# Shaping a minibinder against a PemK/MazF family toxin

The target was a type II toxin-antitoxin system PemK/MazF family toxin from a Deltaproteobacteria bacterium.

Target sequence: MPVGVPRRWHVYVVDREPRVGTKPGKQRPCLAIQPVEFGEAGLRSTVVLPTTTRLVRGEAFPLRVRVPAGVCRLAKDSDILIDQILARDNDLFRKDLGILPEGLQQEVRSALTEFLDLA

Starting 70-residue minibinder: NEEEYFSDSQYEALAAIARRAIDYIFKDDPEKREEFMKKVNELEEKKAPVSEMQEFAMVVIVLYAIKENQ

Predicted complex (target, then binder):
């Protein structure tokens, strides 16, 4: 089932970049931070923050926000990568993993604020 | 060298959404609010390519997401 227009604060399985040619696409969970109204009005890309299961030890704020396994159906502990803001074509969004809990939404907002020096 | 464009109704809808976001982001900074409003008006008037609209939208979207932290 297509996911439709991606919704803000939902985590989605997103194809990294399906290549024309020989390599299978790679998928990763990404947090959508774009209000749905932009896509509903016709914008065909959605702004996301990707995740990684390659965790770091020690201080990660503001570059990472930890999402425990089980949240948004994630199989493993993951970090949202605050410094890797990017847009992905809506056609690359494969599955809605659910909405990020509000406490984690707040952590992401705080990390973005600190990373961009907008306190 | 091929640019994509929105329909007229899409430009109107996107501009309206961006203006609402800009009002919220810069409710306490009328100089910045006016600066961003002028940019939206410019992009709508010239019917900017989708690529240019996406670049501006990304800035607005990130600022909007951050503003709710304040």
């Amino acid at each position: 089932m297509p996911v439709g227009v991606p919704r803000r604060w939902h985590v989605y399985v997103v194809d990294r970049e399906p290549r024309v040619g020989t390599k299978p696409g790679k998928q990763r969970p990404c947090l959508a931070i774009q209000p749905v109204e932009f896509g509903e009005a016709g914008l065909r890309s959605t702004v996301v923050l990707p995740t990684t299961t390659r965790l770091v030890r020690g201080e990660a704020f503001p570059l990472r926000v930890r999402v425990p396994a089980g949240v948004c159906r994630l199989a493993k502990d993951s970090d949202i990568l605050i410094d890797q803001i990017l847009a992905r074509d809506n056609d690359l969004f494969r599955k809605d993993l659910g909405i990020l809990p509000e406490g984690l939404q707040q952590e992401v907002r705080s990390a973005l604020t600190e990373f961009l020096d907008l306190a | 060298n091929e640019e994509e464009y929105f329909s007229d109704s899409q430009y109107e809808a996107l501009a309206a959404i961006a203006r609402r976001a800009i009002d919220y982001i810069f409710k306490d900074d009328p100089e910045k609010r006016e600066e961003f409003m002028k940019k939206v008006n410019e992009l709508e008037e010239k019917k900017a390519p989708v690529s240019e609209m996406q670049e501006f939208a990304m800035v607005v979207i990130v600022l909007y997401a951050i503003k709710e932290n304040q």

All structures and binding outcomes described here were computed, and none was measured.

## Binder position 64 and target P35

The first mutant carried Y64W, in the binder's third helix. The starting design had no reliable pose, so Y64 had no assignable partners. The substitution was predicted to be advantageous, and this mutant became the parent. W64 lay against target P35 and F38, suggesting that its broad, mostly nonpolar indole suited those rings better than a phenol did.

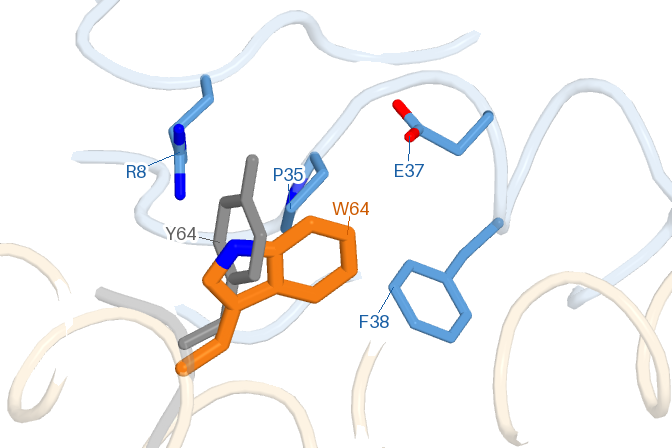
Y64W with target R8, P35, E37 and F38; close-ups show the old side chain in gray, the new in orange and target residues in blue. These views use one predicted model apiece and draw its polar contacts as dashes; the description keeps to bonds found in a majority of the models.

## The first helix and the loop before it

Binder I17, in the first helix, rested on target E37 and F38. Its replacement in I17M was inferior by the score. Methionine kept both partners and binder A13 reached target A41, but binder F6 lost target L43 and binder L14 lost target F38. The longer, flexible side chain may have shifted how the helix sat.

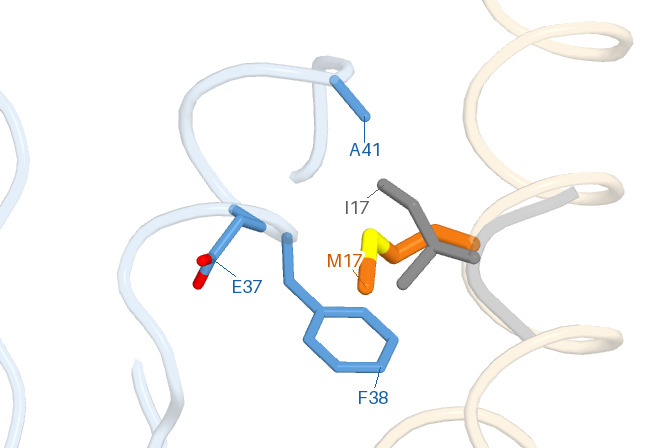
I17M with target E37, F38 and A41.

F6K altered a binder loop residue that lay over target G42 and L43. This mutant was expected to be a much weaker binder, and it could not be docked reliably. Lysine probably made a poor cover for the leucine that the aromatic ring had shielded.

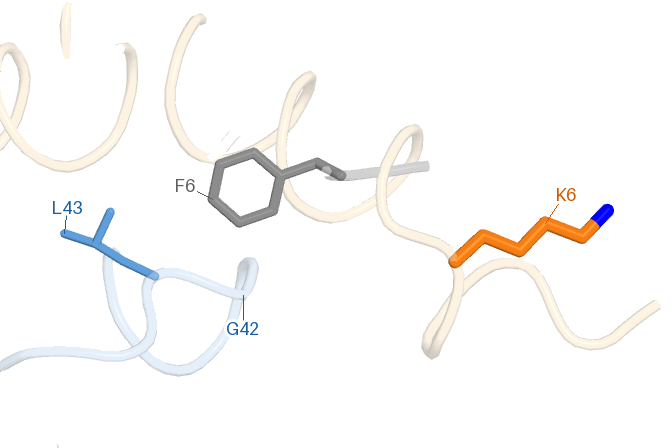
F6K, overlaid on the parent's pose, with target G42 and L43.

Q10, in the binder's first helix, only grazed target A41 and G42. Q10K was predicted to be severely damaging and left no dependable pose. Such light contacts did not explain so large an effect.

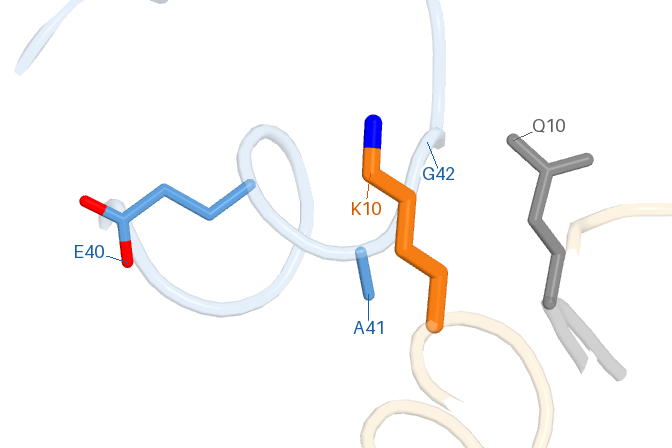
Q10K with target E40, A41 and G42.

One turn along, L14K replaced a binder leucine nestled against target F38 and A41. The mutant was far inferior by the score, with no well-defined placement. The likely cost was putting a charge on a nonpolar patch, where it would lose water without gaining a partner.

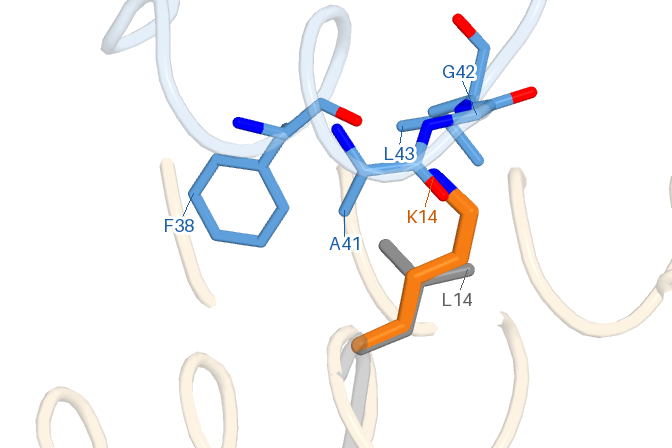
L14K, overlaid on the parent's pose, with target F38, A41, G42 and L43.

Further along that helix, binder R20 had no persistent contact with the target. R20M was expected to give a much weaker binder, and the pose became uncertain. No lost contact accounted for this, though arginine might have supported the binder's fold or offered a longer-range attraction to target E37.

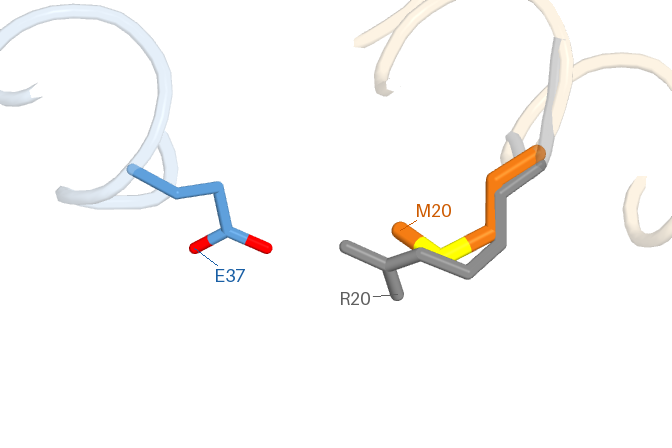
R20M, overlaid on the parent's pose, with target E37.

## The third helix across the target's strands and loops

Binder Q54 leaned on target L43 and hydrogen-bonded to target S45. Q54Y was predicted to be damaging, and no trustworthy pose emerged. A rigid aromatic ring may have been too bulky for a site occupied by a slender polar side chain.

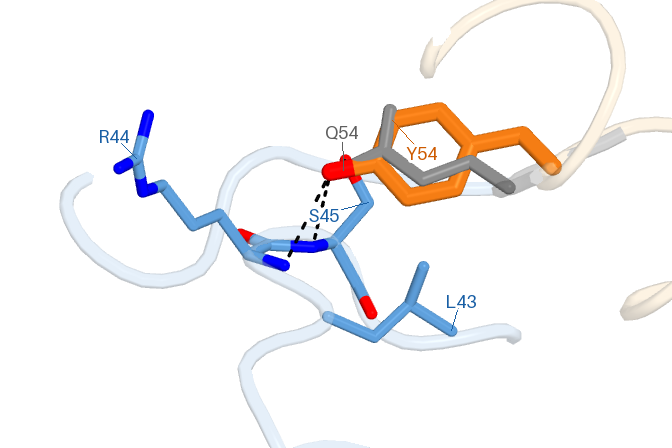
Q54Y with target L43, R44 and S45.

I61T put a smaller, hydroxyl-bearing side chain in place of a binder isoleucine that touched target Q34, P35, F38 and V47. The mutant was far superior by the score and became the parent, retaining W64. T61 gave up F38, kept the other partners and added target I33.

The surroundings rearranged too. Binder Q54 moved its hydrogen bond from target S45 to Q34 and now packed against S45 and A87, while binder W64 left target F38 and binder I66 left target L112. Threonine keeps isoleucine's branching with less bulk, so it plausibly let the helix settle more comfortably against this partly polar surface.

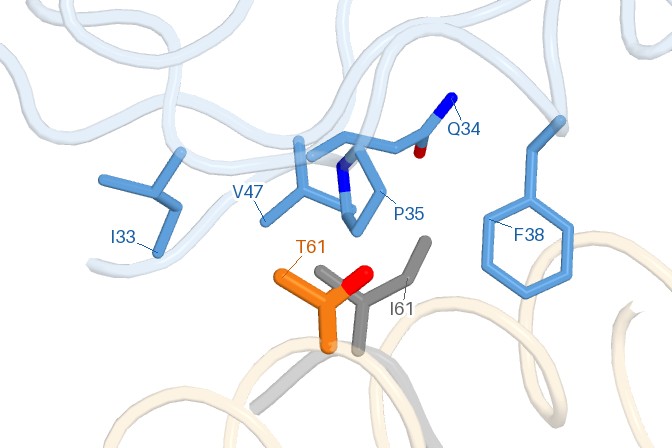
I61T with target I33, Q34, P35, F38 and V47.

In this parent, binder W64 touched only target P35. The W64L mutant was expected to be a stronger binder, and it took over as parent with T61 retained. L64 lay against target R8 instead. A large ring was evidently unnecessary once T61 was present, and leucine may have fitted well along the arginine's hydrocarbon stem.

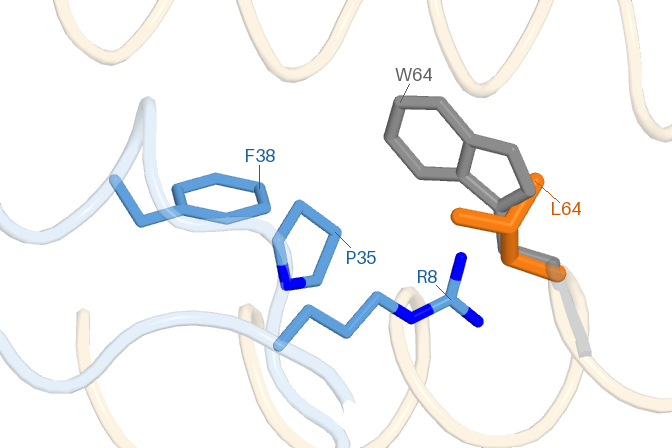
W64L with target R8, P35 and F38.

Binder M58 spread across target V47, I85, L86 and A87. M58S was predicted to be tolerated, with essentially no change, so the parent stayed. Serine only brushed V47 and A87, and binder V60 lost target F38. The contacts did not explain why shedding so much packing cost so little.

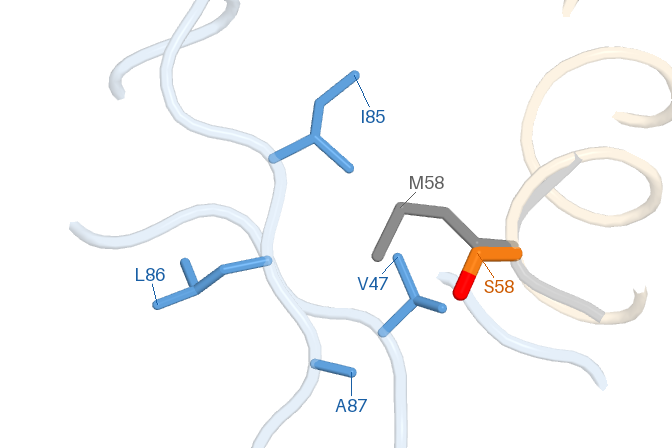
M58S with target V47, I85, L86 and A87.

Q54E charged the binder glutamine that now hydrogen-bonded to target Q34 and touched L43, S45 and A87. It was about level with the parent by the score and was not kept. E54 retained L43 and hydrogen-bonded to S45, though it sat near the like charge of target D89. Unlike tyrosine, glutamate preserved glutamine's shape, which perhaps mattered more than charge.

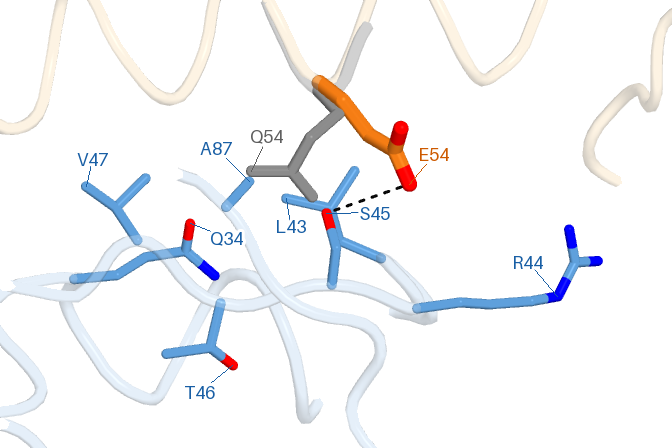
Q54E with target Q34, L43, R44, S45, T46, V47 and A87.

## Around target F38 and A41

I17V shortened the binder side chain resting on target E37 and F38. The substitution was predicted to be neutral, leaving the parent in place. Valine held both contacts, and binder A13 gained target A41. Taken with the methionine mutant, this suggested a preference for compact, β-branched side chains here.

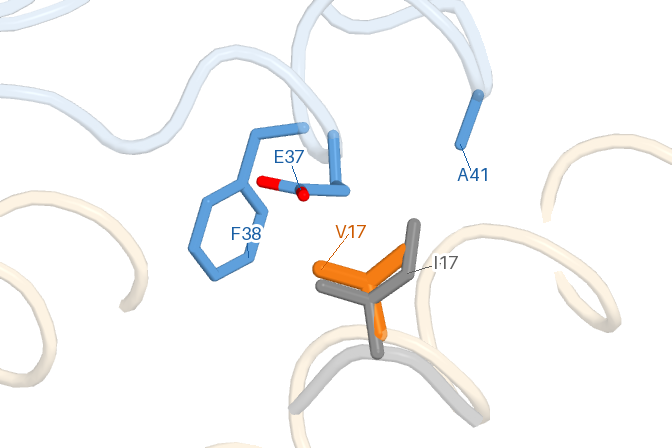
I17V with target E37, F38 and A41.

From the third helix, binder V60 also touched target F38. V60I was expected to bind about as well as the parent and was not carried forward. Isoleucine met the same ring, and its extra carbon apparently found room but no new partner.

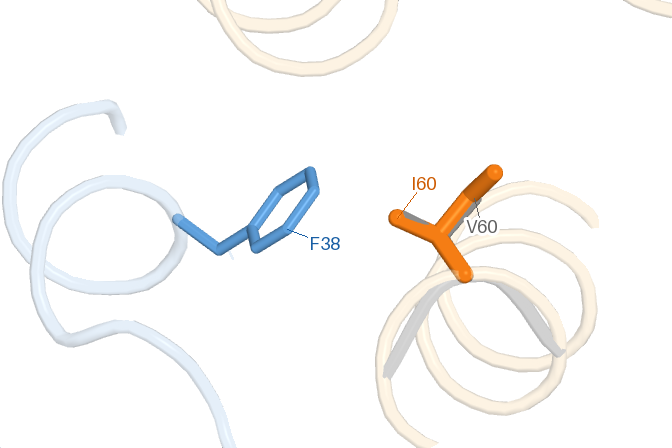
V60I with target F38.

Q10I placed a branched hydrophobe at the binder position that skimmed target A41 and G42. The mutant was far inferior by the score and lacked a credible pose. Since lysine had also fared badly, glutamine's neutral amide may have had a role that its sparse contacts did not reveal.

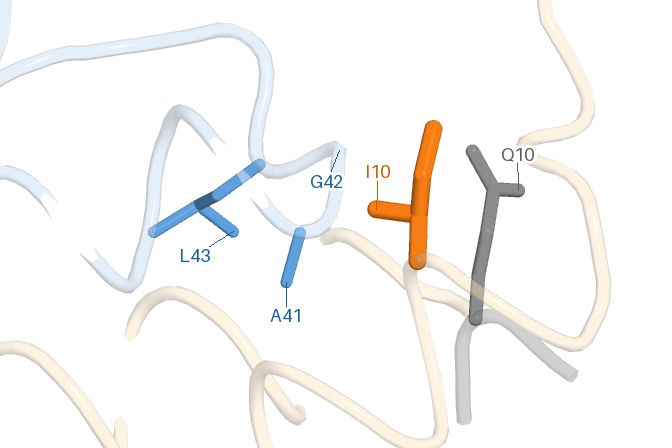
Q10I, overlaid on the parent's pose, with target A41, G42 and L43.

## The end of the third helix and target R8

Binder E68 formed a salt bridge with target R8. E68L was predicted to be highly damaging, and the binder could no longer be placed with confidence. Leucine cannot pair with a charge, so the bridge had probably helped anchor this end of the helix.

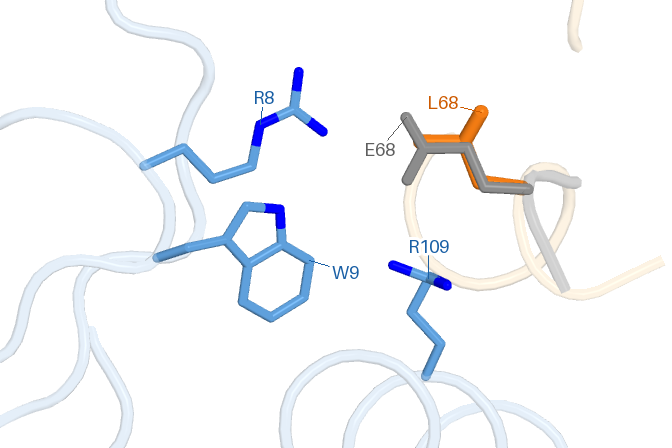
E68L with target R8, W9 and R109.

L64E swapped the binder leucine lying against the same target arginine for an acid. This mutant was expected to be a much weaker binder. E64 did form a salt bridge with R8, and binder I66 regained target L112, but binder N69 lost hydrogen bonds to target T113 and the S110 backbone. A second acid beside E68 may have pulled the helix end out of position, so the new bridge came at too high a price.

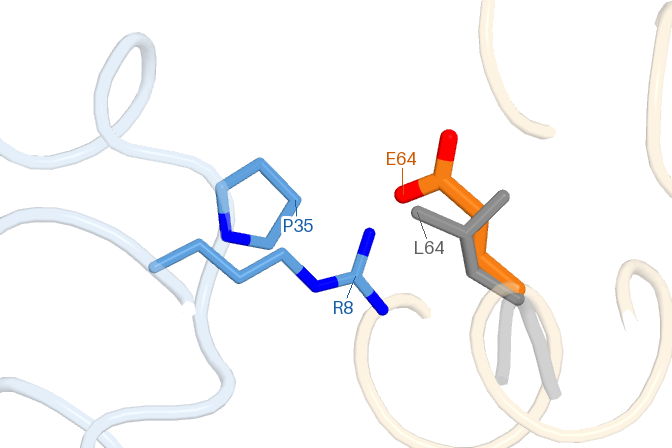
L64E with target R8 and P35.

## The interface as a whole

The best design differed from the start by I61T and Y64L, the latter reached by way of tryptophan. It was far superior to the start by the score, and its modelled interface was well defined.

Final sequence: NEEEYFSDSQYEALAAIARRAIDYIFKDDPEKREEFMKKVNELEEKKAPVSEMQEFAMVVTVLLAIKENQ

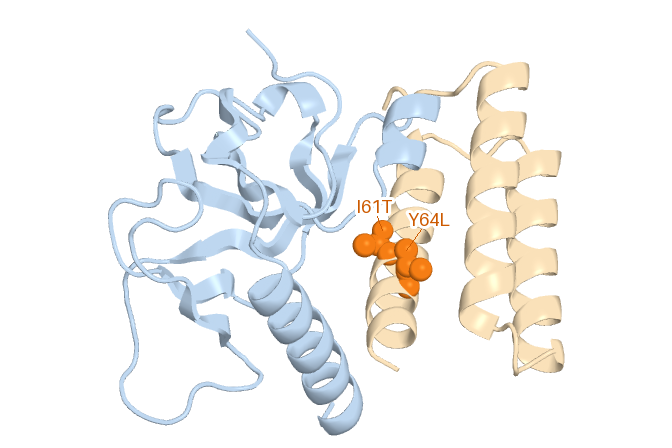
The final complex, with the target in pale blue, the binder in pale orange and side chains differing from the start as orange spheres.

The predictions favored nonpolar cover for target F38, A41 and L43, supplied by binder F6, L14, I17, A57 and V60. Valine and isoleucine both served at 17 and 60. Along the third helix, they favored a small threonine at 61 against target I33, P35 and V47, and glutamine or glutamate at 54. Binder M58 covered the target's V47 and I85 to A87 patch, although serine did about as well.

At target R8, the preferred arrangement was a leucine at binder position 64 for packing and a glutamate at 68 for charge pairing. Nearby, binder N69 hydrogen-bonded to target Q106, S110 and T113. Binder V62 and I66 against target L116, and a salt bridge from binder E4 to target R44, also featured in the model, but these positions and N69 were never varied.

The predictions argued against lysine at binder positions 6 and 14, methionine at 17, tyrosine at 54, an acid at 64 and loss of the acid at 68. They also favored keeping binder Q10 and R20, despite how little either touched the target.